Mutating a minibinder against a TonB-dependent receptor-like barrel

The target is a TonB-dependent receptor-like beta-barrel domain-containing protein from Caulobacteraceae, possibly just one domain of it. The site lies along its last beta strand and takes in a neighboring strand and nearby loops.

Target sequence: MALADVGGPHWGTVALNVIGTKLQEWKRQDLPGGAFTDRKGTISNTFGLTLPEWKFLSTLSWNYDPFSLGVRWRYQGSVENFNNREQVLDAVNYFDLNGSWKLNETVTVRGGVNNLTDKQPRVYSPSIAANTDPSSYDLVGRRYYIGLTARF

Starting minibinder, 94 residues: GKRYELDIEHSDYGPRLRAGAERALSEAFGDALSADEARAFVDAADEAGKEPVSLAGRVADNELVNAILRRDPDRPGFLLDVDRVRLTELPPPN

The predicted pose of the binder on its target:
């Protein structure tokens, strides 16, 4: 993990934040009295059991008063179908944008785009969650928002 | 005096969620559901969110449908928040 905040009066400040995990092992006993099976790097038809070895979130922020802009990179490593280890779901990358404009001391306009590239989840079989895991893959796709925040 | 934060937001999250659910249903149940039938199911689930007992019972017995619709069985319908107005009292400054 690395944090950086580099300031410059003529071009604003830039900050980088990286948070990630490396899953070392994930074992479970599927039957009473049976062997433990390591599911690291696999996906199965059990909801919420998408277990990539690497997963991280990187945020690059630029602040140049009265403007801000952020880019978020969400990475999820590849997984194999637990029930068919030859079937590999490739790593996925999601990108999000956000920005704001401080109109005055009270009002800030903000907006953004989530899942900028409209990355669709990979369908695999067998699956019970529309042939994907919605807790781990973005089912919605690219979406926009715009808003206003006032403090008084 | 007291301080407040007013937050107003408009998004297309709700329409995107509906389209995603329709697509997911068509892909998961393609032999059993056409695209039109998937749309009708999503519309019915969304409307029945105002009648959670009638739909929640049927949807709760189908874990796949719950996952596709991103529903908590104890919460009716979609959380389609395309517009938000929120007023929050802020803590005193230090």
């Amino acid at each position: 993990m690395a944090l950086a905040d580099v300031g410059g009066p003529h071009w604003g400040t830039v900050a980088l934040n990286v948070i990630g995990t490396k899953l070392q092992e994930w074992k479970r006993q599927d039957l009473p009295g049976g062997a433990f099976t390591d599911r690291k790097g696999t996906i199965s038809n059990t909801f919420g059991l998408t277990l990539p070895e690497w997963k991280f979130l990187s945020t690059l922020s630029w602040n140049y008063d009265p403007f801000s802009l952020g880019v978020r990179w969400r990475y999820q490593g590849s997984v194999e179908n637990f029930n068919n280890r030859e079937q590999v779901l490739d790593a996925v990358n999601y990108f999000d944008l956000n920005g704001s404009w401080k109109l005055n001391e009270t009002v800030t306009v903000r907006g953004g785009v989530n899942n900028l590239t409209d990355k669709q989840p990979r369908v695999y079989s067998p699956s019970i969650a529309a042939n994907t895991d919605p807790s781990s893959y973005d089912l919605v796709g690219r979406r926009y928002y715009i808003g206003l925040t006032a403090r008084f | 005096g007291k301080r407040y934060e007013l937050d107003i937001e408009h998004s297309d999250y709700g329409p995107r969620l509906r389209a995603g659910a329709e697509r997911a249903l068509s892909e998961a149940f393609g032999d059993a559901l056409s695209a039109d039938e998937a749309r009708a199911f999503v519309d019915a689930a969304d409307e029945a969110g105002k009648e959670p007992v009638s739909l929640a019972g049927r949807v709760a017995d189908n874990e796949l449908v719950n996952a596709i619709l991103r529903r908590d069985p104890d919460r009716p319908g979609f959380l389609l928040d395309v517009d938000r107005v929120r007023l929050t009292e802020l803590p005193p400054p230090n």

In the starting model, the binder's first strand pairs with target residues Tyr144 to Phe152 through backbone hydrogen bonds. All structures here, and all verdicts on binding, come from computation rather than measurement. Each variant is made from the best design so far, the parent, and compared with it.

Would Arg3Gln, at a binder loop residue that only grazes target Phe152, disrupt binding? Yes, predicted binding is weaker, and the variant cannot be placed on the target with confidence. So slight an original contact does not explain the loss.

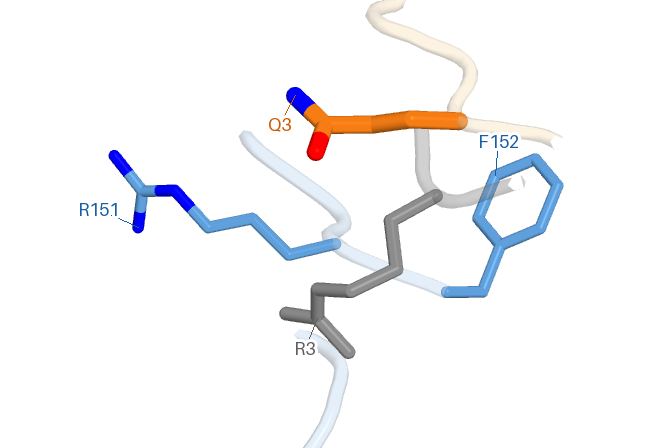
Arg3Gln laid onto the parent's pose near target Arg151 and Phe152, with the old side chain gray, the new one orange and target residues blue. Each close-up shows one of several predicted models, with close polar atoms joined by dashes; the discussion ignores those that don't recur across predictions.

Binder Leu6, in the first strand, shares a backbone hydrogen bond with target Ala150. In which direction does Leu6Gln push binding? Downward, in the prediction, with no reliable pose. Glutamine can offer the same backbone bond, so the likely cost is the loss of a hydrophobic side chain beside a nonpolar part of the target.

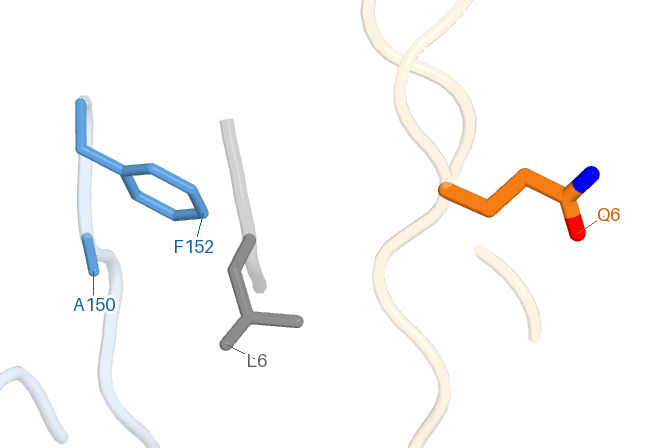
Leu6Gln on the parent's pose, with target Ala150 and Phe152.

From a binder loop, Arg16 forms a salt bridge with target Asp118, rests on Val140 and hydrogen bonds to the backbone of Arg142. With Arg16Trp, is binding tightened or loosened? Loosened, by the look of the model, which finds no convincing complex. A rigid, uncharged ring probably cannot replace arginine's charge pairing and flexible reach.

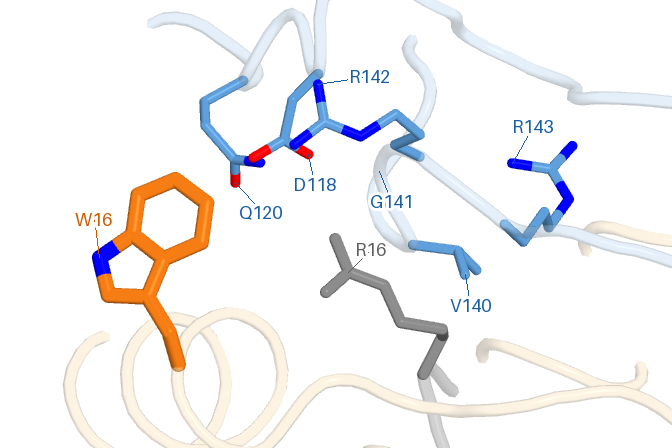
Arg16Trp on the parent's pose, with target Asp118, Gln120 and Val140 to Arg143.

Would Ile8Arg, where the binder's backbone pairs with target Leu148, disrupt binding? Yes, binding is predicted to suffer, and the binder's placement becomes uncertain. Isoleucine is nonpolar and branches at its beta carbon, which favors a strand, so losing either property could be responsible.

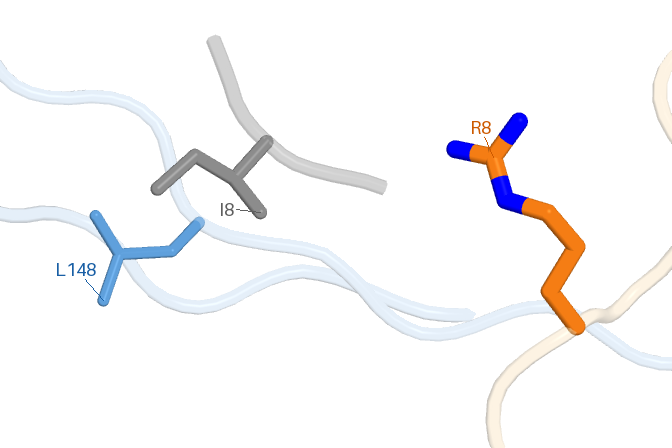
Ile8Arg on the parent's pose, with target Leu148.

Ile68, in the binder's third strand, only brushes target Leu139. In which direction does Ile68Met push binding? Downward, as computed, and no trustworthy pose emerges. The contact explains little, though flexible methionine may support the binder's own fold less well.

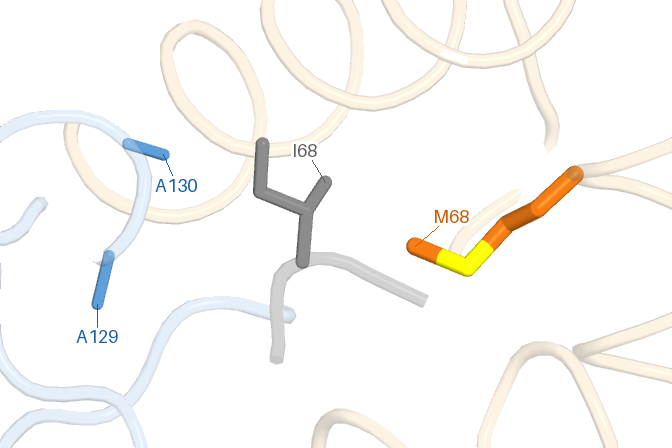
Ile68Met on the parent's pose, with target Ala129 and Ala130.

Ser11, in the binder's first strand, lies against target Tyr145. With Ser11Asp, is binding tightened or loosened? Tightened greatly, according to the prediction, and this variant becomes the parent. Asp11 lies against target Arg143 and forms a salt bridge with it. The pose shifts, so that binder Glu9 also pairs with Arg143 and binder Arg16 meets target Gly141.

Binder Asp12 gives up its contact with target Arg143 and its side-chain hydrogen bond to the Tyr144 backbone, and binder Leu64 leaves target Ala129. Two acidic groups around one arginine seem to outweigh these losses.

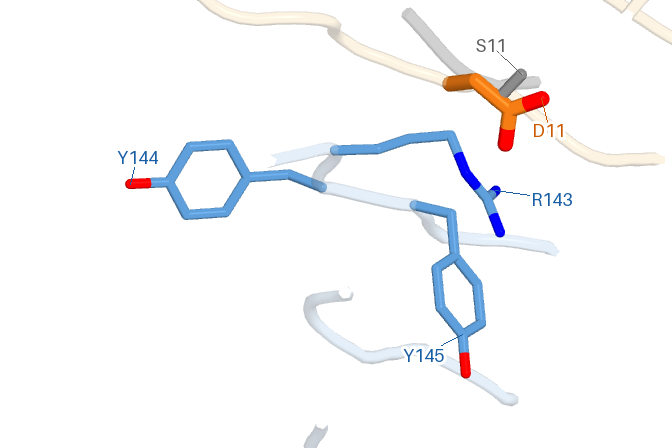
Ser11Asp, with target Arg143, Tyr144 and Tyr145.

In the new parent, Arg23 of the binder's first helix rests on target Pro134, Leu139 and Val140. Would Arg23Tyr disrupt binding? No, predicted binding looks undisturbed, and the parent stays. Tyrosine touches the same residues, suggesting that this nonpolar patch accepts a ring about as readily as arginine's long chain.

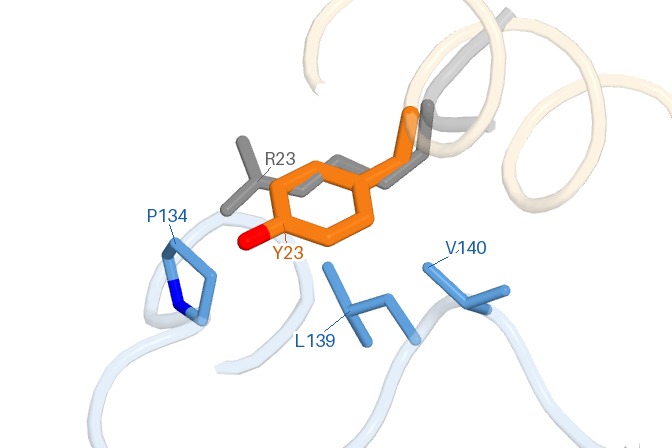
Arg23Tyr, with target Pro134, Leu139 and Val140.

In which direction does Ile8Leu, at the binder residue paired with target Leu148, push binding? Sharply downward, in the model. Leu8 keeps no consistent contact with the target, not even the backbone bond. Since leucine matches isoleucine in size and is also hydrophobic, the likely cause is the loss of beta branching.

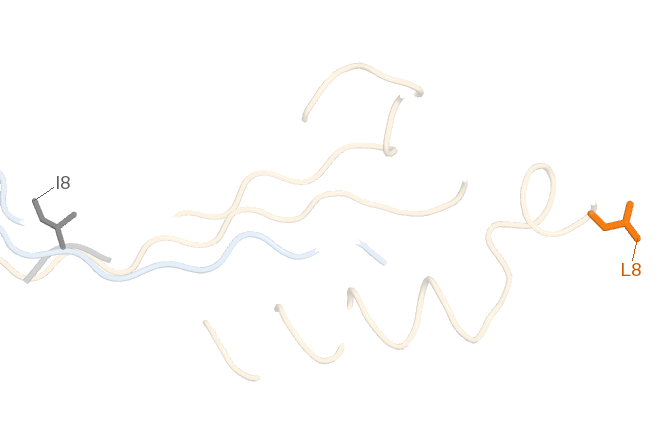
Ile8Leu, with the parent laid onto the new pose and no target residue near enough to draw.

Tyr13, at the end of the binder's first strand, lies against target Val140 and Arg143. With Tyr13Gln, is binding tightened or loosened? Loosened, as predicted by the model. Gln13 only skims those residues. Binder Glu9 and Arg16 lose their salt bridges to target Arg143 and Asp118 respectively, and binder Asp11 no longer nestles against Arg143. The ring may steady this whole charged cluster.

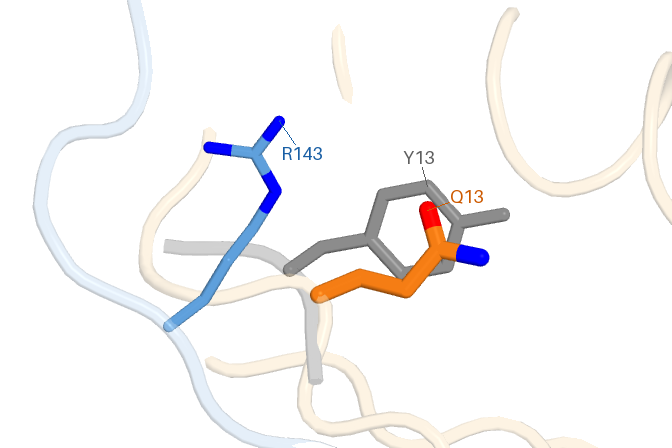
Tyr13Gln near target Arg143, with the parent laid onto the new pose.

Would Tyr13Glu, which swaps that same ring on target Val140 and Arg143 for an acid, disrupt binding? Yes, computed binding falls steeply, leaving no dependable pose. Although glutamate could in principle pair with arginine, the position appears to need a broad packing surface more than another charge.

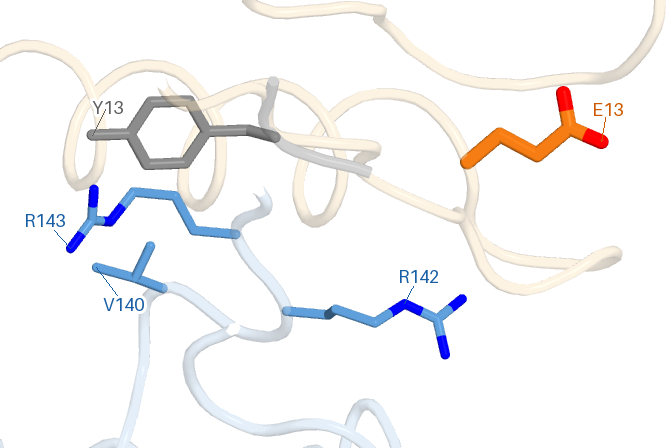
Tyr13Glu on the parent's pose, with target Val140, Arg142 and Arg143.

In which direction does Leu6Phe, where the binder's backbone bonds to target Ala150, push binding? Nowhere; predicted binding stays about level, and leucine is kept. Phe6 preserves the backbone bond. Together with the glutamine result, this suggests that hydrophobic character matters more here than exact shape.

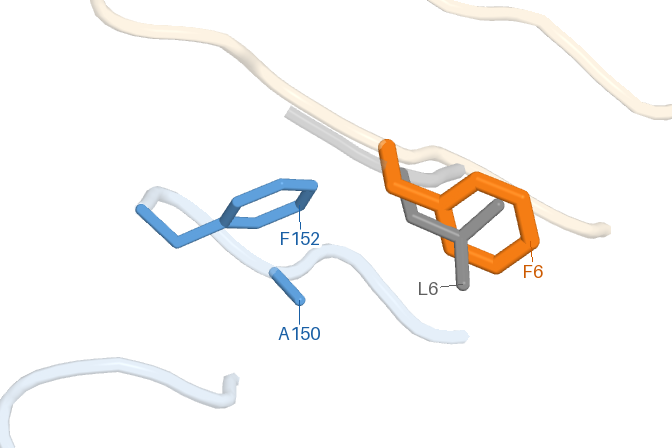
Leu6Phe, with target Ala150 and Phe152.

With Ile8Val, again at the binder's backbone link to target Leu148, is binding tightened or loosened? Seemingly neither, in the model, so the parent is unchanged. Val8 keeps that link and adds a hydrogen bond from its backbone to target Arg110. Valine is beta-branched, unlike leucine and arginine, which supports the idea that branching holds the strand in shape.

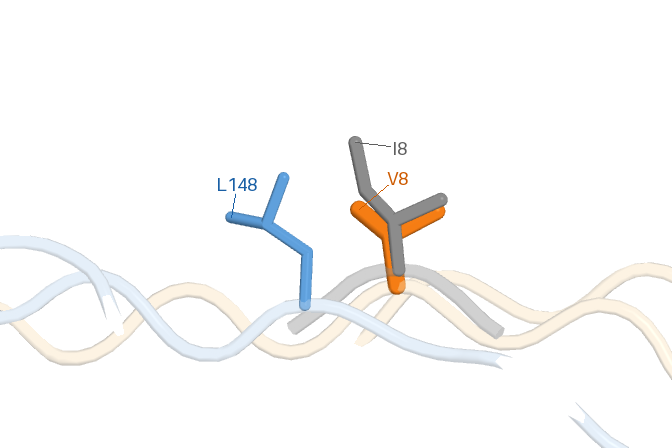
Ile8Val, with target Leu148.

Tyr4 opens the binder's first strand, bonding to the backbone of target Phe152 and lying against that residue. Would Tyr4Ile disrupt binding? Yes, predicted binding is far weaker. The binder adopts a different pose, in which Ile4 has no lasting target contact. Aromatic packing with Phe152 probably anchors this end of the strand.

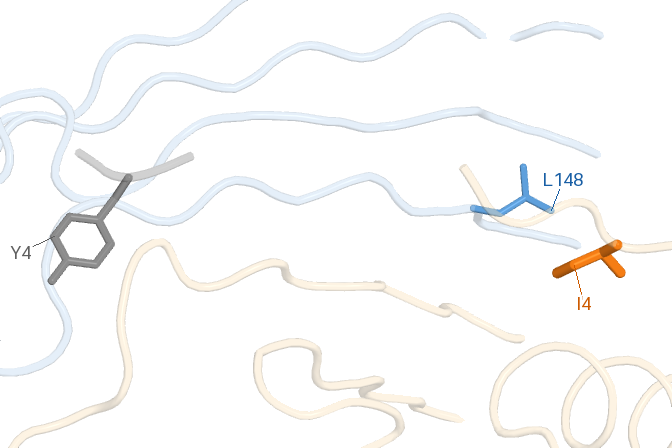
Tyr4Ile near target Leu148, with the parent laid onto the new pose.

Binder Asp12 pairs through its backbone with target Tyr144. In which direction does Asp12Glu push binding? Upward, as computed, and this variant becomes the parent. Glu12 keeps the same backbone bond, while binder Arg16 gains contact with target Gln120 and leaves Val140 and Gly141. The longer side chain may let the adjoining loop settle differently, but its own contacts do not explain the gain.

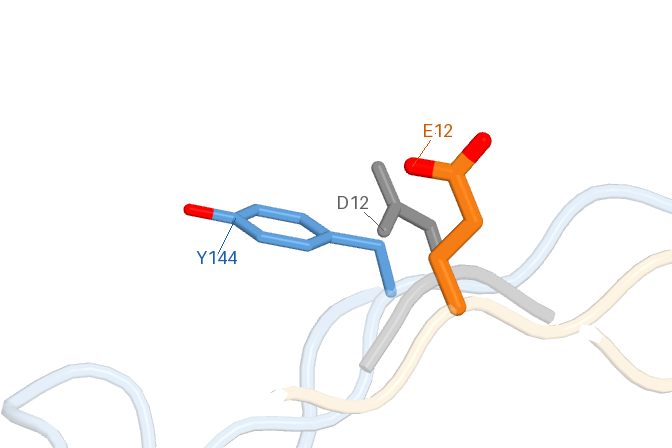
Asp12Glu, with target Tyr144.

Glu27, in the binder's first helix, makes only glancing contact with target Val140. With Glu27Ala, is binding tightened or loosened? Loosened, by the look of the prediction. Ala27 still grazes Val140, but binder Arg16 loses its hold on target Asp118 and Gln120, and binder Arg23 comes off Val140. A long side chain here may help position these binder residues.

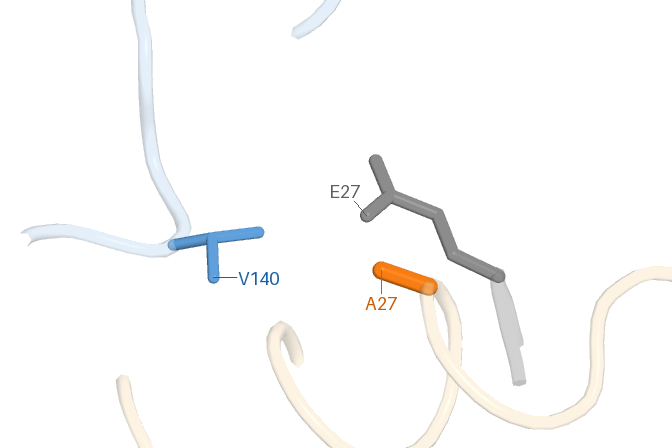
Glu27Ala, with target Val140.

Would Glu27Met, at the same light contact with target Val140, disrupt binding? No, modelled binding is about the same, and glutamate stays. Met27 also just brushes Val140. Since uncharged methionine serves where alanine does not, length seems to matter more than charge.

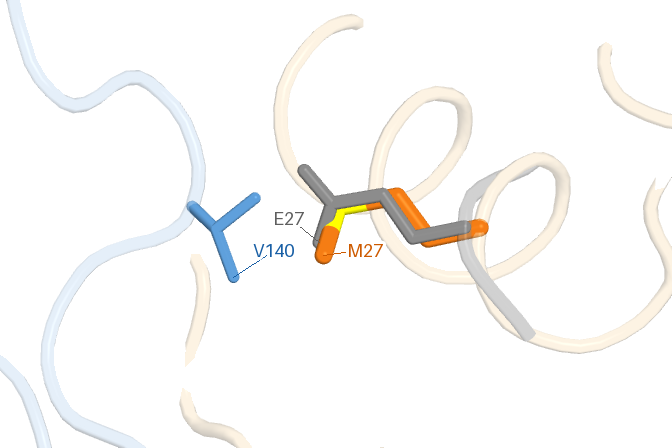
Glu27Met, with target Val140.

Which design comes out best? It is Ser11Asp/Asp12Glu, which is predicted to bind far better than the starting design and has a confidently modelled interface.

Final sequence: GKRYELDIEHDEYGPRLRAGAERALSEAFGDALSADEARAFVDAADEAGKEPVSLAGRVADNELVNAILRRDPDRPGFLLDVDRVRLTELPPPN

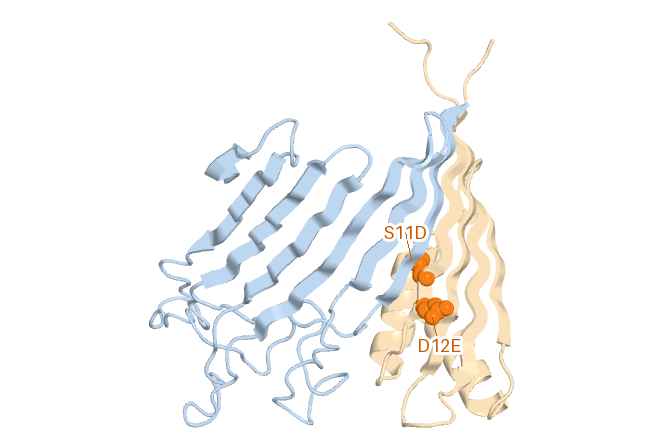
The final complex, with the target pale blue, the binder pale orange and the side chains of Ser11Asp/Asp12Glu as orange spheres.

What does this target want from a binder? The predictions favor a strand whose backbone pairs at binder positions 4, 6, 8, 10 and 12 with target Phe152, Ala150, Leu148, Ile146 and Tyr144. Along it they favor aromatic tyrosine at 4, hydrophobic leucine or phenylalanine at 6, beta-branched isoleucine or valine at 8, and glutamate over aspartate at 12. The binder's acids in between meet the target's arginines: Glu5 with Arg151, Asp7 and Glu9 with Arg110, and Glu9 and Asp11 with Arg143. Of these acidic positions only 11 is tested, and it gives the largest predicted gain.

Further along the binder, the models favor the Tyr13 ring against target Val140 and Arg143, and a positive Arg16 beside target Asp118. Binder position 23 accepts arginine or tyrosine, and 27 a long side chain such as glutamate or methionine. The predictions argue against removing the rings at 4 or 13, making 6 polar, giving up beta branching at 8, putting tryptophan at 16 or shortening 27 to alanine. They also caution against treating lightly touching residues, such as binder Arg3 and Ile68, as free to change.